Biochemist: A tryptophan on a beta strand stands out in this site on the antitoxin HicB from Nocardiaceae. The binder is an antibody Fv, numbered sequentially along each chain.

The target, possibly a single domain of the protein, is: MKVTAHAVRIGEWWTVDVPEVDGLFIPAKRLDQIPAMVADAAALLTEVAADQVEVTLDYDLGDPAVLRNIAEAKQRSAEAQRAVEKASRLSRALVRDLRARGLSVRDVATILEISHQRVAQLDKEHTTT

The starting antibody is: VH: QVQLQESGPGLVKPSETLSLTCTVSGFTSTIVNDHWVRQAPGKGLEWLGVIFGNGRTYYNTPFTSRLTISVDTSKNQFSLKLSSVTAADTAVYYCARSDPNVNYHWGQGTLVTVSS VL: EIVLTQSPDFQSVTPKEKVTITCRASQSVRNDLHWYQQKPDQSPKLLIKHASELASGIPSRFSGSGSGTDFTLTINSLEAEDAATYYCQQVNSIPITFGQGTKLEIK

Folding the sequences together gives this model.
């Protein structure tokens, strides 16, 4: 049994309506409580077992601009994380290559514009490519 | 500042309907929730129910068959009706409003006596 | 329904003493527990919200602690004006429930 829990914030409560189940209305304090609360209430009202109720949570903050900003922040954060991971892999590869060419830790640090400590750290780390 | 005031008859006969109104001074908003609470003489506080800013209601289990909470936004009022009253319903009745910051603003309370 | 049990039901206390009132929930309410003070013939007054946050305008001698099922209201140096009945309230789940109350009197 698949249901959608529509949660709207009013005051300190999330008010939850479930259109697939007549009369199901639940006030909840937190979003993470809602799937279990809806499954239990749906089971009582329909006599379907609670573990057979699949709940999709759909929440509304009442401001589309806030929702867009949340989505953008998540996307930007994911992009930044991937960029950091890529830069780290490139730096390790460059340290290994320059060190293999006979350059000292100090020479590599000067070329890459990073600290001696950072070069030594990257030189000790095995790349996992 | 938000202020709440209960009003209605102080005496109600058994089997009749207890009817109270809470008048709110200050702002009106869909981000608040309005409650009724009662206290029998010498006893503790008993939560009766809530009307949410979207008009949905939730009643405490013993009262689901007898209690109605409603709102009149044009008058900035919300109301309590409790049907089929008995002496056990004699209490001080409070209205209260909660906001997103969990600030509960209470009315002064009104005593309702159920007696023939 | 979440039952809140307060202890003690009644306490007679001397001014300037430290007073401790407890509230125990039948299941976890996390930090969604509030404390109220009620003086005779008055409406309840919020003291502590979210277990430990002092409400606006409340003297710093009042404090709250706890989470989950066990909560404590503390009055560090009791004043005569603190003679009242104290209630805990959970707002974790509807129906909202109150403790049975703790009455404090001054010796």
């Amino acid at each position: 049994m698949k249901v959608t829990a529509h949660a709207v914030r009013i005051g300190e409560w999330w008010t939850v309506d479930v259109p697939e189940v007549d009369g199901l209305f639940i006030p909840a304090k937190r979003l993470d409580q809602i799937p279990a609360m809806v499954a239990d209430a749906a089971a009582l009202l329909t006599e379907v077992a609670a573990d057979q109720v699949e709940v999709t949570l759909d929440y509304d903050l009442g401001d589309p601009a806030v929702l867009r900003n949340i989505a953008e922040a998540k996307q930007r954060s994911a992009e930044a994380q991937r960029a950091v991971e890529k830069a780290s892999r490139l730096s390790r590869a460059l340290v290994r290559d320059l060190r293999a060419r006979g350059l000292s830790v100090r020479d590599v640090a000067t070329i890459l514009e990073i600290s001696h400590q950072r070069v030594a750290q990257l030189d000790k780390e095995h790349t996992t490519t | 500042q938000v202020q709440l005031q209960e009003s209605g008859p102080g005496l109600v006969k058994p089997s009749e309907t207890l009817s109270l109104t809470c008048t709110v001074s200050g702002f009106t908003s869909t981000i608040v929730n309005d409650h009724w609470v009662r206290q029998a003489p010498g006893k503790g506080l008993e939560w009766l129910g809530v009307i949410f800013g979207n008009g949905r209601t939730y009643y405490n289990t013993p009262f689901t068959s007898r209690l109605t909470i409603s709102v009149d936004t044009s008058k900035n009022q919300f109301s309590l009706k409790l049907s089929s009253v008995t002496a056990a319903d004699t209490a001080v009745y409070y209205c209260a409003r909660s906001d997103p910051n969990v600030n509960y603003h209470w009315g002064q309370g009104t005593l309702v006596t159920v007696s023939s | 329904e979440i039952v809140l049990t307060q202890s003690p039901d009644f306490q007679s206390v001397t001014p300037k003493e430290k007073v401790t009132i407890t509230c125990r929930a039948s299941q976890s309410v996390r930090n969604d527990l509030h404390w109220y003070q009620q003086k005779p013939d008055q409406s309840p007054k919020l003291l502590i919200k979210h277990a430990s946050e002092l409400a606006s305008g409340i003297p710093s001698r009042f404090s709250g602690s706890g989470s989950g099922t066990d909560f404590t209201l503390t009055i560090n140096s009791l004043e005569a004006e603190d003679a009242a009945t104290y209630y805990c309230q959970q707002v974790n789940s509807i129906p909202i429930t109150f403790g049975q109350g703790t009455k404090l009197e001054i010796k």

How do they meet?

Structural biologist: The structures are computed rather than measured, so take every effect on binding as a prediction too. That tryptophan is target Trp13, which lies on the strands along with Ile10, Thr15, Phe25 and Pro27. Heavy-chain Phe52 rests against this largely nonpolar patch, and light-chain Ile94 and Ile96 also meet the tryptophan. Heavy-chain CDR1 and CDR3 reach the target's Gly11 and Glu12 loop, while light-chain CDR1 faces target Lys29 and Arg30.

Biochemist: With serine in place of heavy-chain Pro100, does the antibody become less sticky toward the target?

Structural biologist: No, it is predicted to be about equally sticky. Either residue in this CDR3 position only grazes target Gly11. The backbone hydrogen bond between heavy-chain Ile31 and that glycine disappears, at no evident cost. The starting design remains the incumbent, the best so far, on which each change is made.

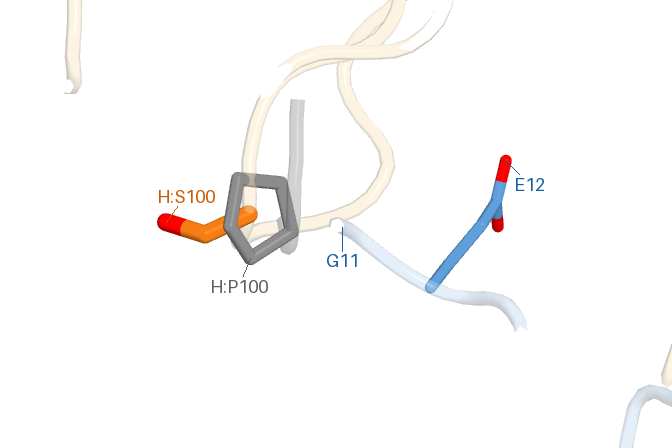
Serine (orange) replaces heavy-chain Pro100 (gray) beside target Gly11 and Glu12 (blue). The close-ups each come from a single predicted structure, whose polar contacts are dashed; the discussion ignores those that don't recur across predictions.

Biochemist: Do lysine in place of heavy-chain Arg56 and tyrosine in place of heavy-chain Asp99 together reduce affinity?

Structural biologist: Yes, predicted affinity decreases. In the incumbent, Arg56 in CDR2 forms a salt bridge with target Asp17 and lies against target Phe25, while Asp99 in CDR3 skims target Gly11 and Glu12. This design cannot be placed reliably on the target, so its contacts are unknown, and neither change can be blamed alone.

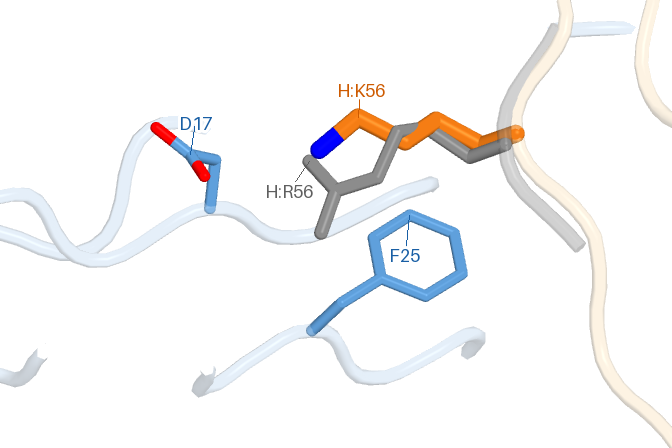
Lysine replaces heavy-chain Arg56 near target Asp17 and Phe25.

Biochemist: Does histidine in place of heavy-chain Tyr104 weaken binding?

Structural biologist: No, modelled binding looks unaffected. The CDR3 tyrosine hydrogen-bonds to target Glu12. Histidine can also donate a hydrogen bond, but the pose is too uncertain to say whether it does here. The incumbent keeps tyrosine.

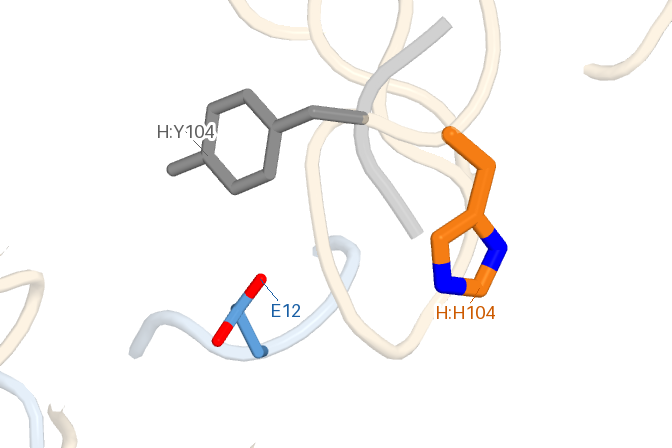
Histidine replaces heavy-chain Tyr104 near target Glu12.

Biochemist: Is the antibody less sticky with methionine in place of light-chain Ile94?

Structural biologist: No, it is predicted to be stickier, and this design becomes the incumbent. Both side chains reach from CDR3 to target Trp13 and Pro27, so the contact partners alone don't explain the gain. My inference is that flexible, unbranched methionine settles against those rings more comfortably than branched isoleucine.

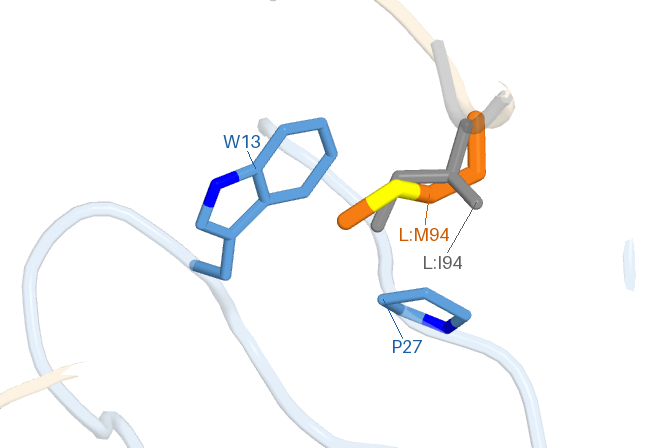
Methionine replaces light-chain Ile94 beside target Trp13 and Pro27.

Biochemist: Does affinity fall with serine in place of heavy-chain Val102 and leucine in place of light-chain Ser93?

Structural biologist: No, computed affinity rises, and both changes carry forward. Valine merely leans on target Glu12, whereas serine hydrogen-bonds to it, and a hydroxyl is a natural partner for a carboxylate. In light-chain CDR3, Ser93 brushes target Trp13, and leucine brushes both that ring and Met37 on a target helix. Heavy-chain Asn33 also trades its packing against target Ile10 for a hydrogen bond to the target's Glu12 backbone. Either change, or both, could be responsible.

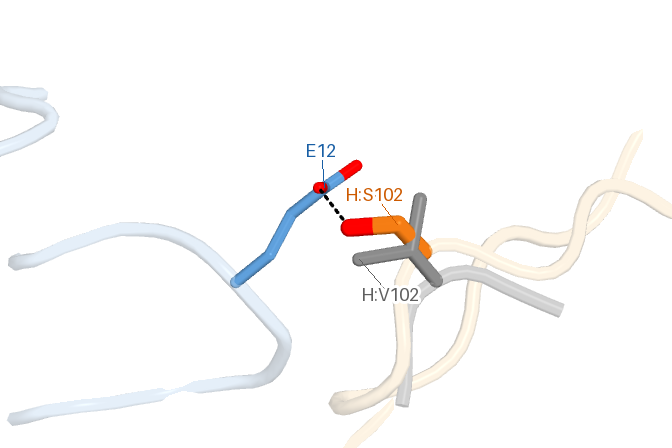
Serine replaces heavy-chain Val102 beside target Glu12.

Biochemist: Does proline in place of heavy-chain Phe52 weaken binding?

Structural biologist: Yes, and the predicted loss is large. This CDR2 phenylalanine spans target Ile10, Trp13, Thr15, Phe25 and Pro27, of which proline reaches only Ile10. Heavy-chain Arg56 picks up contact with target Thr15, but heavy-chain Asn33 loses its bond to the target's Glu12 backbone. Proline probably leaves the patch poorly covered and may also strain the antibody's backbone.

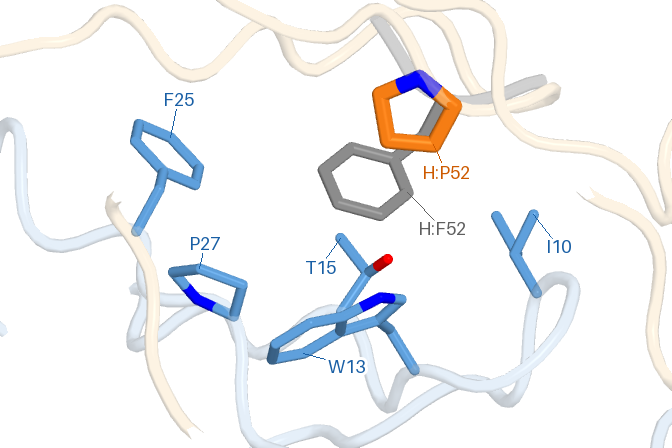
Proline replaces heavy-chain Phe52 near target Ile10, Trp13, Thr15, Phe25 and Pro27.

Biochemist: And with valine in place of heavy-chain Phe52, is the antibody less sticky?

Structural biologist: Yes, less sticky in the prediction, though the drop is smaller than with proline. Valine makes only glancing contact with target Ile10 and Thr15, and new packing between heavy-chain Tyr58 and target Ile26 doesn't compensate. Being hydrophobic seems insufficient without the reach of a broad ring.

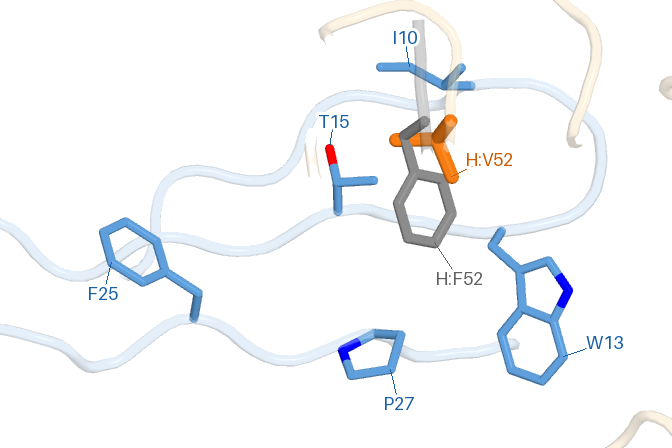
Valine replaces heavy-chain Phe52 near target Ile10, Trp13, Thr15, Phe25 and Pro27.

Biochemist: Do arginine in place of heavy-chain Asn33 and tyrosine in place of heavy-chain Phe52 reduce affinity?

Structural biologist: Yes, expected affinity falls sharply. Asn33 in CDR1 hydrogen-bonds to the target backbone at Ile10 and Glu12, next to the patch that Phe52 covers. A long, charged arginine or an extra hydroxyl might crowd that region, but no dependable pose emerges, and the two effects can't be separated.

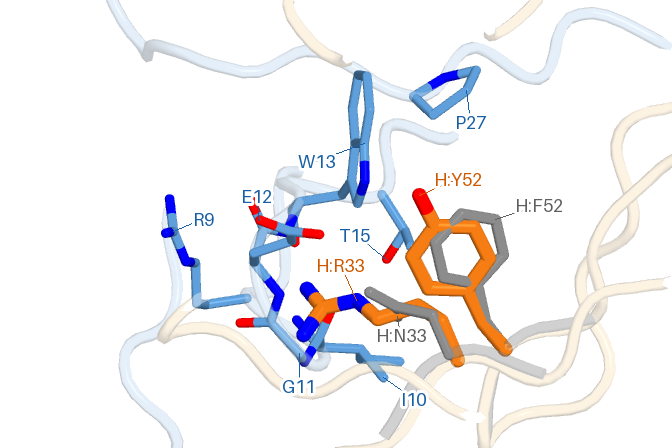
Tyrosine in place of heavy-chain Phe52 and arginine in place of heavy-chain Asn33 are laid onto the incumbent's pose, near target Ile10, Glu12, Trp13 and Pro27.

Biochemist: Does aspartate in place of light-chain Val91 weaken binding?

Structural biologist: No, predicted binding is about the same, so valine stays. This CDR3 valine rests against target Lys29 and hydrogen-bonds to it through its own backbone. Aspartate keeps that bond and adds a salt bridge to the lysine, but brings negative charge close to target Glu12. Heavy-chain Ser102 loses its bond to that glutamate, heavy-chain Asn33 shifts from the glutamate's backbone to its side chain, and heavy-chain Phe52 comes away from target Ile10. The gains and losses plausibly cancel.

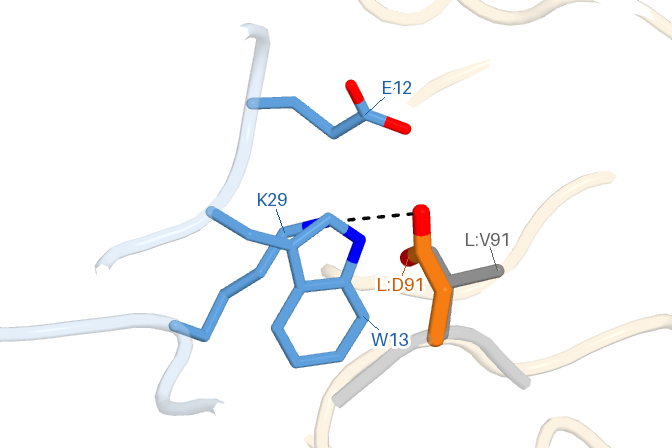
Aspartate replaces light-chain Val91 near target Glu12, Trp13 and Lys29.

Biochemist: With tyrosine in place of light-chain Met94, does the antibody become less sticky?

Structural biologist: Yes, it is modelled as less sticky. Tyrosine still meets target Trp13 and Pro27, but the bonds around target Glu12 rearrange: heavy-chain Asn33 and Tyr104 lose theirs, while heavy-chain Ser102 gains one through its backbone. The bulky, rigid ring may disturb the neighboring fit where methionine can adapt.

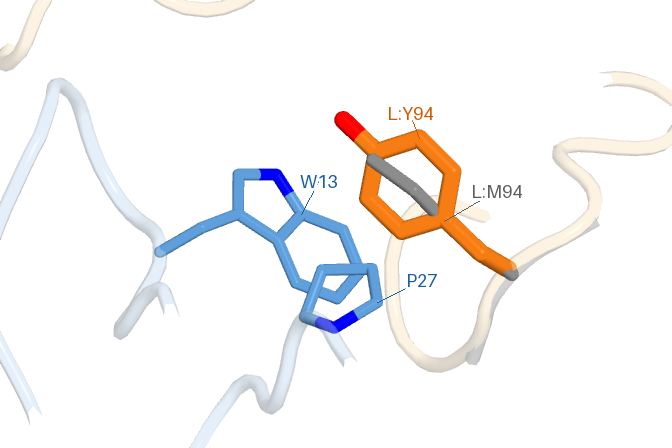
Tyrosine replaces light-chain Met94 beside target Trp13 and Pro27.

Biochemist: Does serine in place of heavy-chain Asn33 reduce affinity?

Structural biologist: Yes, computed affinity decreases. Asparagine's hydrogen bonds to the target backbone at Ile10 and Glu12 vanish, leaving serine in faint contact with target Trp13. Serine is polar too, but probably too short to bridge the loop as the amide does.

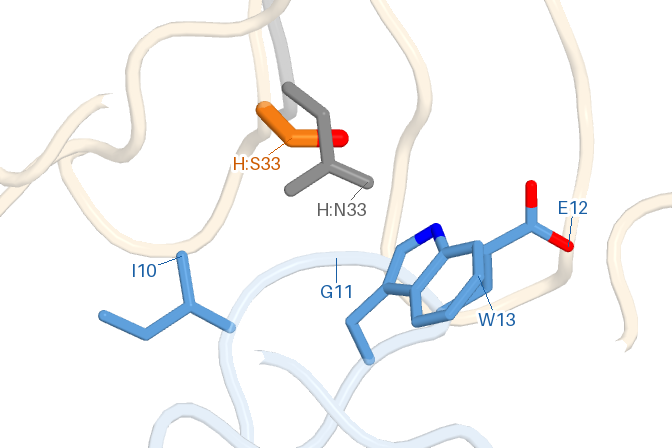
Serine replaces heavy-chain Asn33 near target Ile10, Gly11, Glu12 and Trp13.

Biochemist: Does tryptophan in place of light-chain Arg30 weaken binding?

Structural biologist: No, binding looks unaffected in the prediction. The antibody's CDR1 arginine lies against the target's own Arg30, putting positive charges close together. Tryptophan keeps the packing without the like charge, yet the incumbent stands.

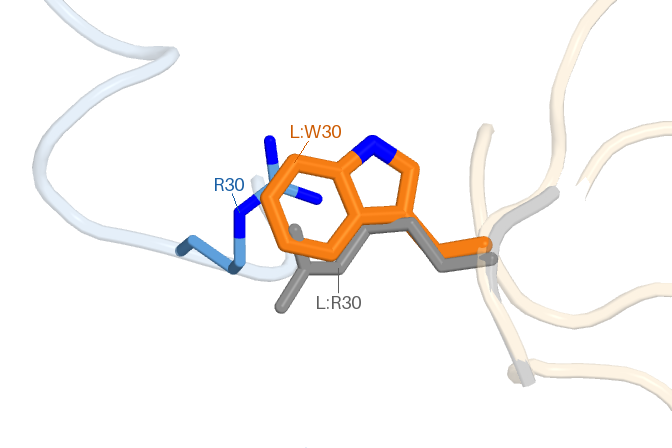
Tryptophan replaces light-chain Arg30 beside target Arg30.

Biochemist: Is the antibody less sticky with leucine in place of light-chain Arg30?

Structural biologist: No, it is expected to be about as sticky. Leucine also rests against target Arg30 with no charge conflict. That suggests the original repulsion costs little, perhaps because water screens it.

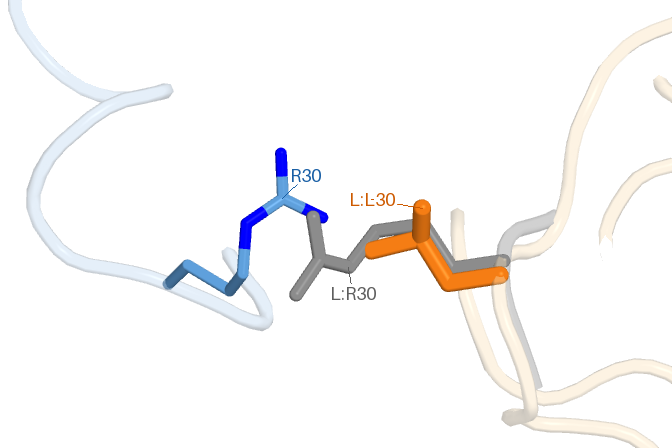
Leucine replaces light-chain Arg30 beside target Arg30.

Biochemist: Does asparagine in place of heavy-chain Ile31 reduce affinity?

Structural biologist: No, predicted affinity increases, making this the incumbent. The CDR1 isoleucine bonds to target Gly11 backbone to backbone, whereas asparagine reaches the glycine's backbone with its side chain. Glycine leaves its main chain accessible, so a small amide likely suits this spot better than a hydrocarbon.

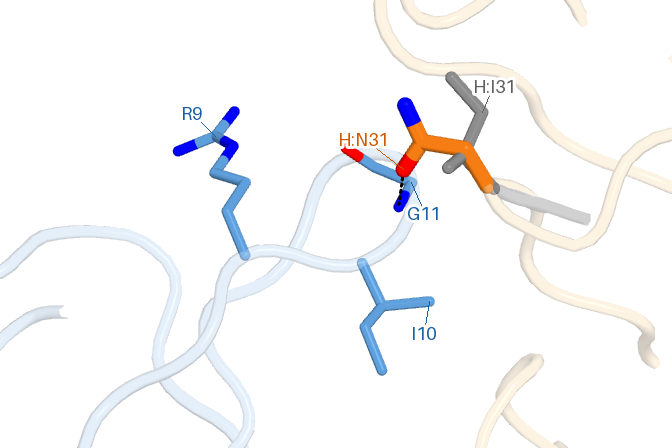
Asparagine replaces heavy-chain Ile31 near target Arg9, Ile10 and Gly11.

Biochemist: Does tyrosine in place of heavy-chain Asn31 weaken binding?

Structural biologist: Yes, it is predicted to. The link to target Gly11 reverts to the backbone-only kind that isoleucine makes, and a new hydrogen bond from heavy-chain Asn54 to target Thr15 doesn't offset the change. This supports the inference that asparagine's side-chain bond matters.

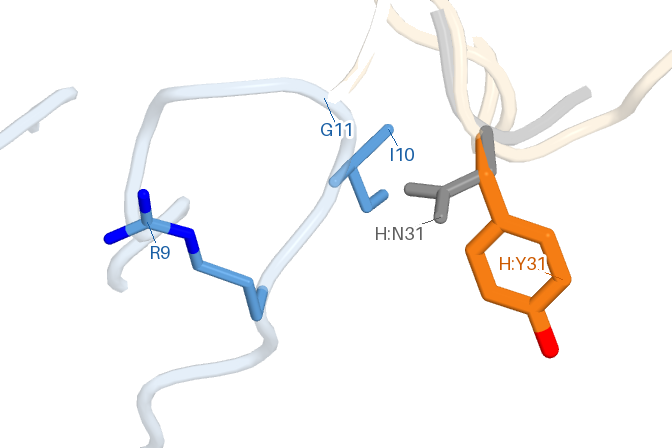
Tyrosine replaces heavy-chain Asn31 near target Arg9, Ile10 and Gly11.

Biochemist: With glutamate in place of light-chain Arg30, does the antibody become less sticky?

Structural biologist: No, it is computed to be about equally sticky, and the incumbent keeps arginine. Glutamate turns the like-charge pairing with target Arg30 into a salt bridge, so the contacts alone would suggest a gain. Such a bridge may only just repay the cost of taking water away from its charges.

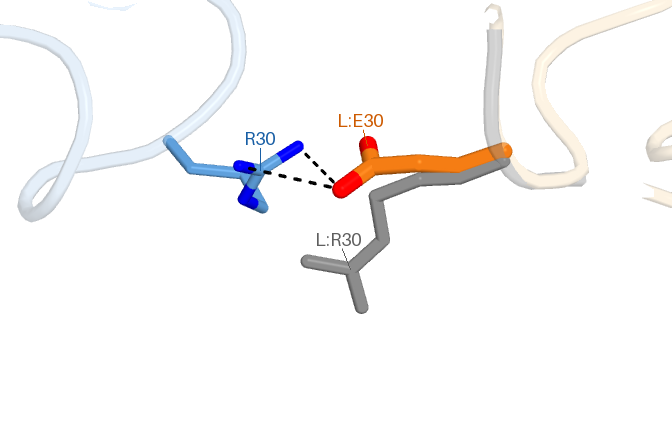
Glutamate replaces light-chain Arg30 beside target Arg30.

Biochemist: Do asparagine in place of heavy-chain Arg56 and phenylalanine in place of heavy-chain Tyr104 reduce affinity?

Structural biologist: Yes, modelled affinity decreases. Asparagine still meets target Phe25 but loses the salt bridge to target Asp17. Phenylalanine, lacking the hydroxyl, keeps neither tyrosine's bond to target Glu12 nor its packing there. Heavy-chain Asn33 and Ser98 also lose their bonds to that residue. Target Ile10 packs against heavy-chain Asn33 instead of Phe52, and heavy-chain Asn54 gains a bond to target Thr15. Lost polar contacts probably explain the decline, but I can't apportion it between the changes.

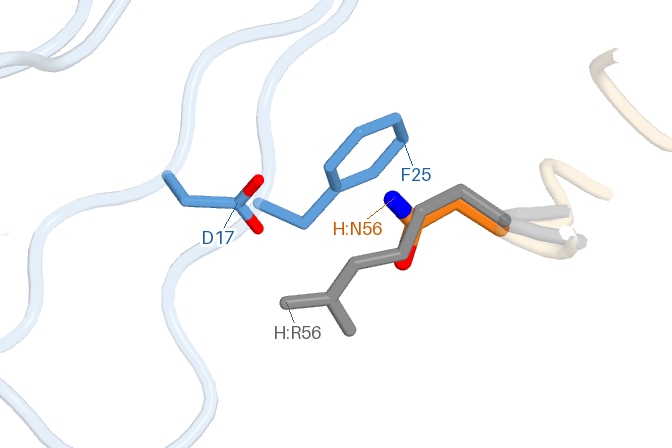
Asparagine replaces heavy-chain Arg56 near target Asp17 and Phe25.

Biochemist: Which design ranks highest overall?

Structural biologist: The one carrying heavy-chain Asn31 and Ser102 with light-chain Leu93 and Met94. It is predicted to bind far better than the start, and its interface is modelled with confidence.

Its sequence is: VH: QVQLQESGPGLVKPSETLSLTCTVSGFTSTNVNDHWVRQAPGKGLEWLGVIFGNGRTYYNTPFTSRLTISVDTSKNQFSLKLSSVTAADTAVYYCARSDPNSNYHWGQGTLVTVSS VL: EIVLTQSPDFQSVTPKEKVTITCRASQSVRNDLHWYQQKPDQSPKLLIKHASELASGIPSRFSGSGSGTDFTLTINSLEAEDAATYYCQQVNLMPITFGQGTKLEIK

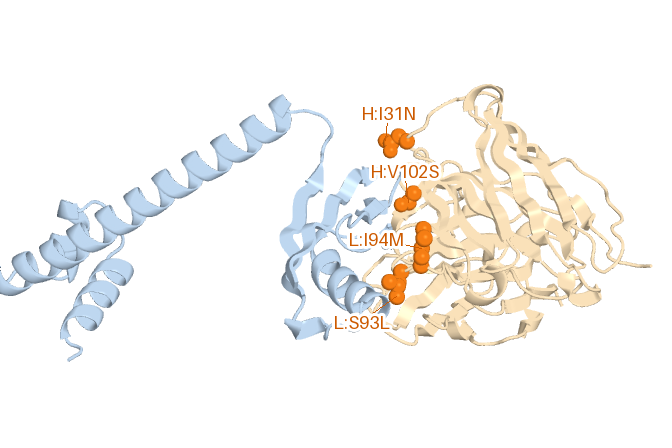
The whole complex shows the target in pale blue, the antibody in pale orange and the side chains that differ from the start as orange spheres.

Biochemist: So what does this target want from a binder?

Structural biologist: The predictions favor nonpolar cover around target Trp13: phenylalanine at heavy-chain 52, and flexible methionine at light-chain 94 alongside Ile96. Along the target's Ile10 to Glu12 stretch, they favor hydrogen-bonding side chains, especially asparagines at heavy-chain 31 and 33. Serine at heavy-chain 102 and leucine at light-chain 93 are supported as a pair. Heavy-chain Arg56, opposite target Asp17, looks worth keeping, though no design changes it alone.

They disfavor proline or valine at heavy-chain 52, serine at heavy-chain 33, and tyrosine at heavy-chain 31 or light-chain 94. Light-chain 30 tolerates very different side chains, and added salt bridges to target Lys29 or Arg30 bring no clear predicted gain.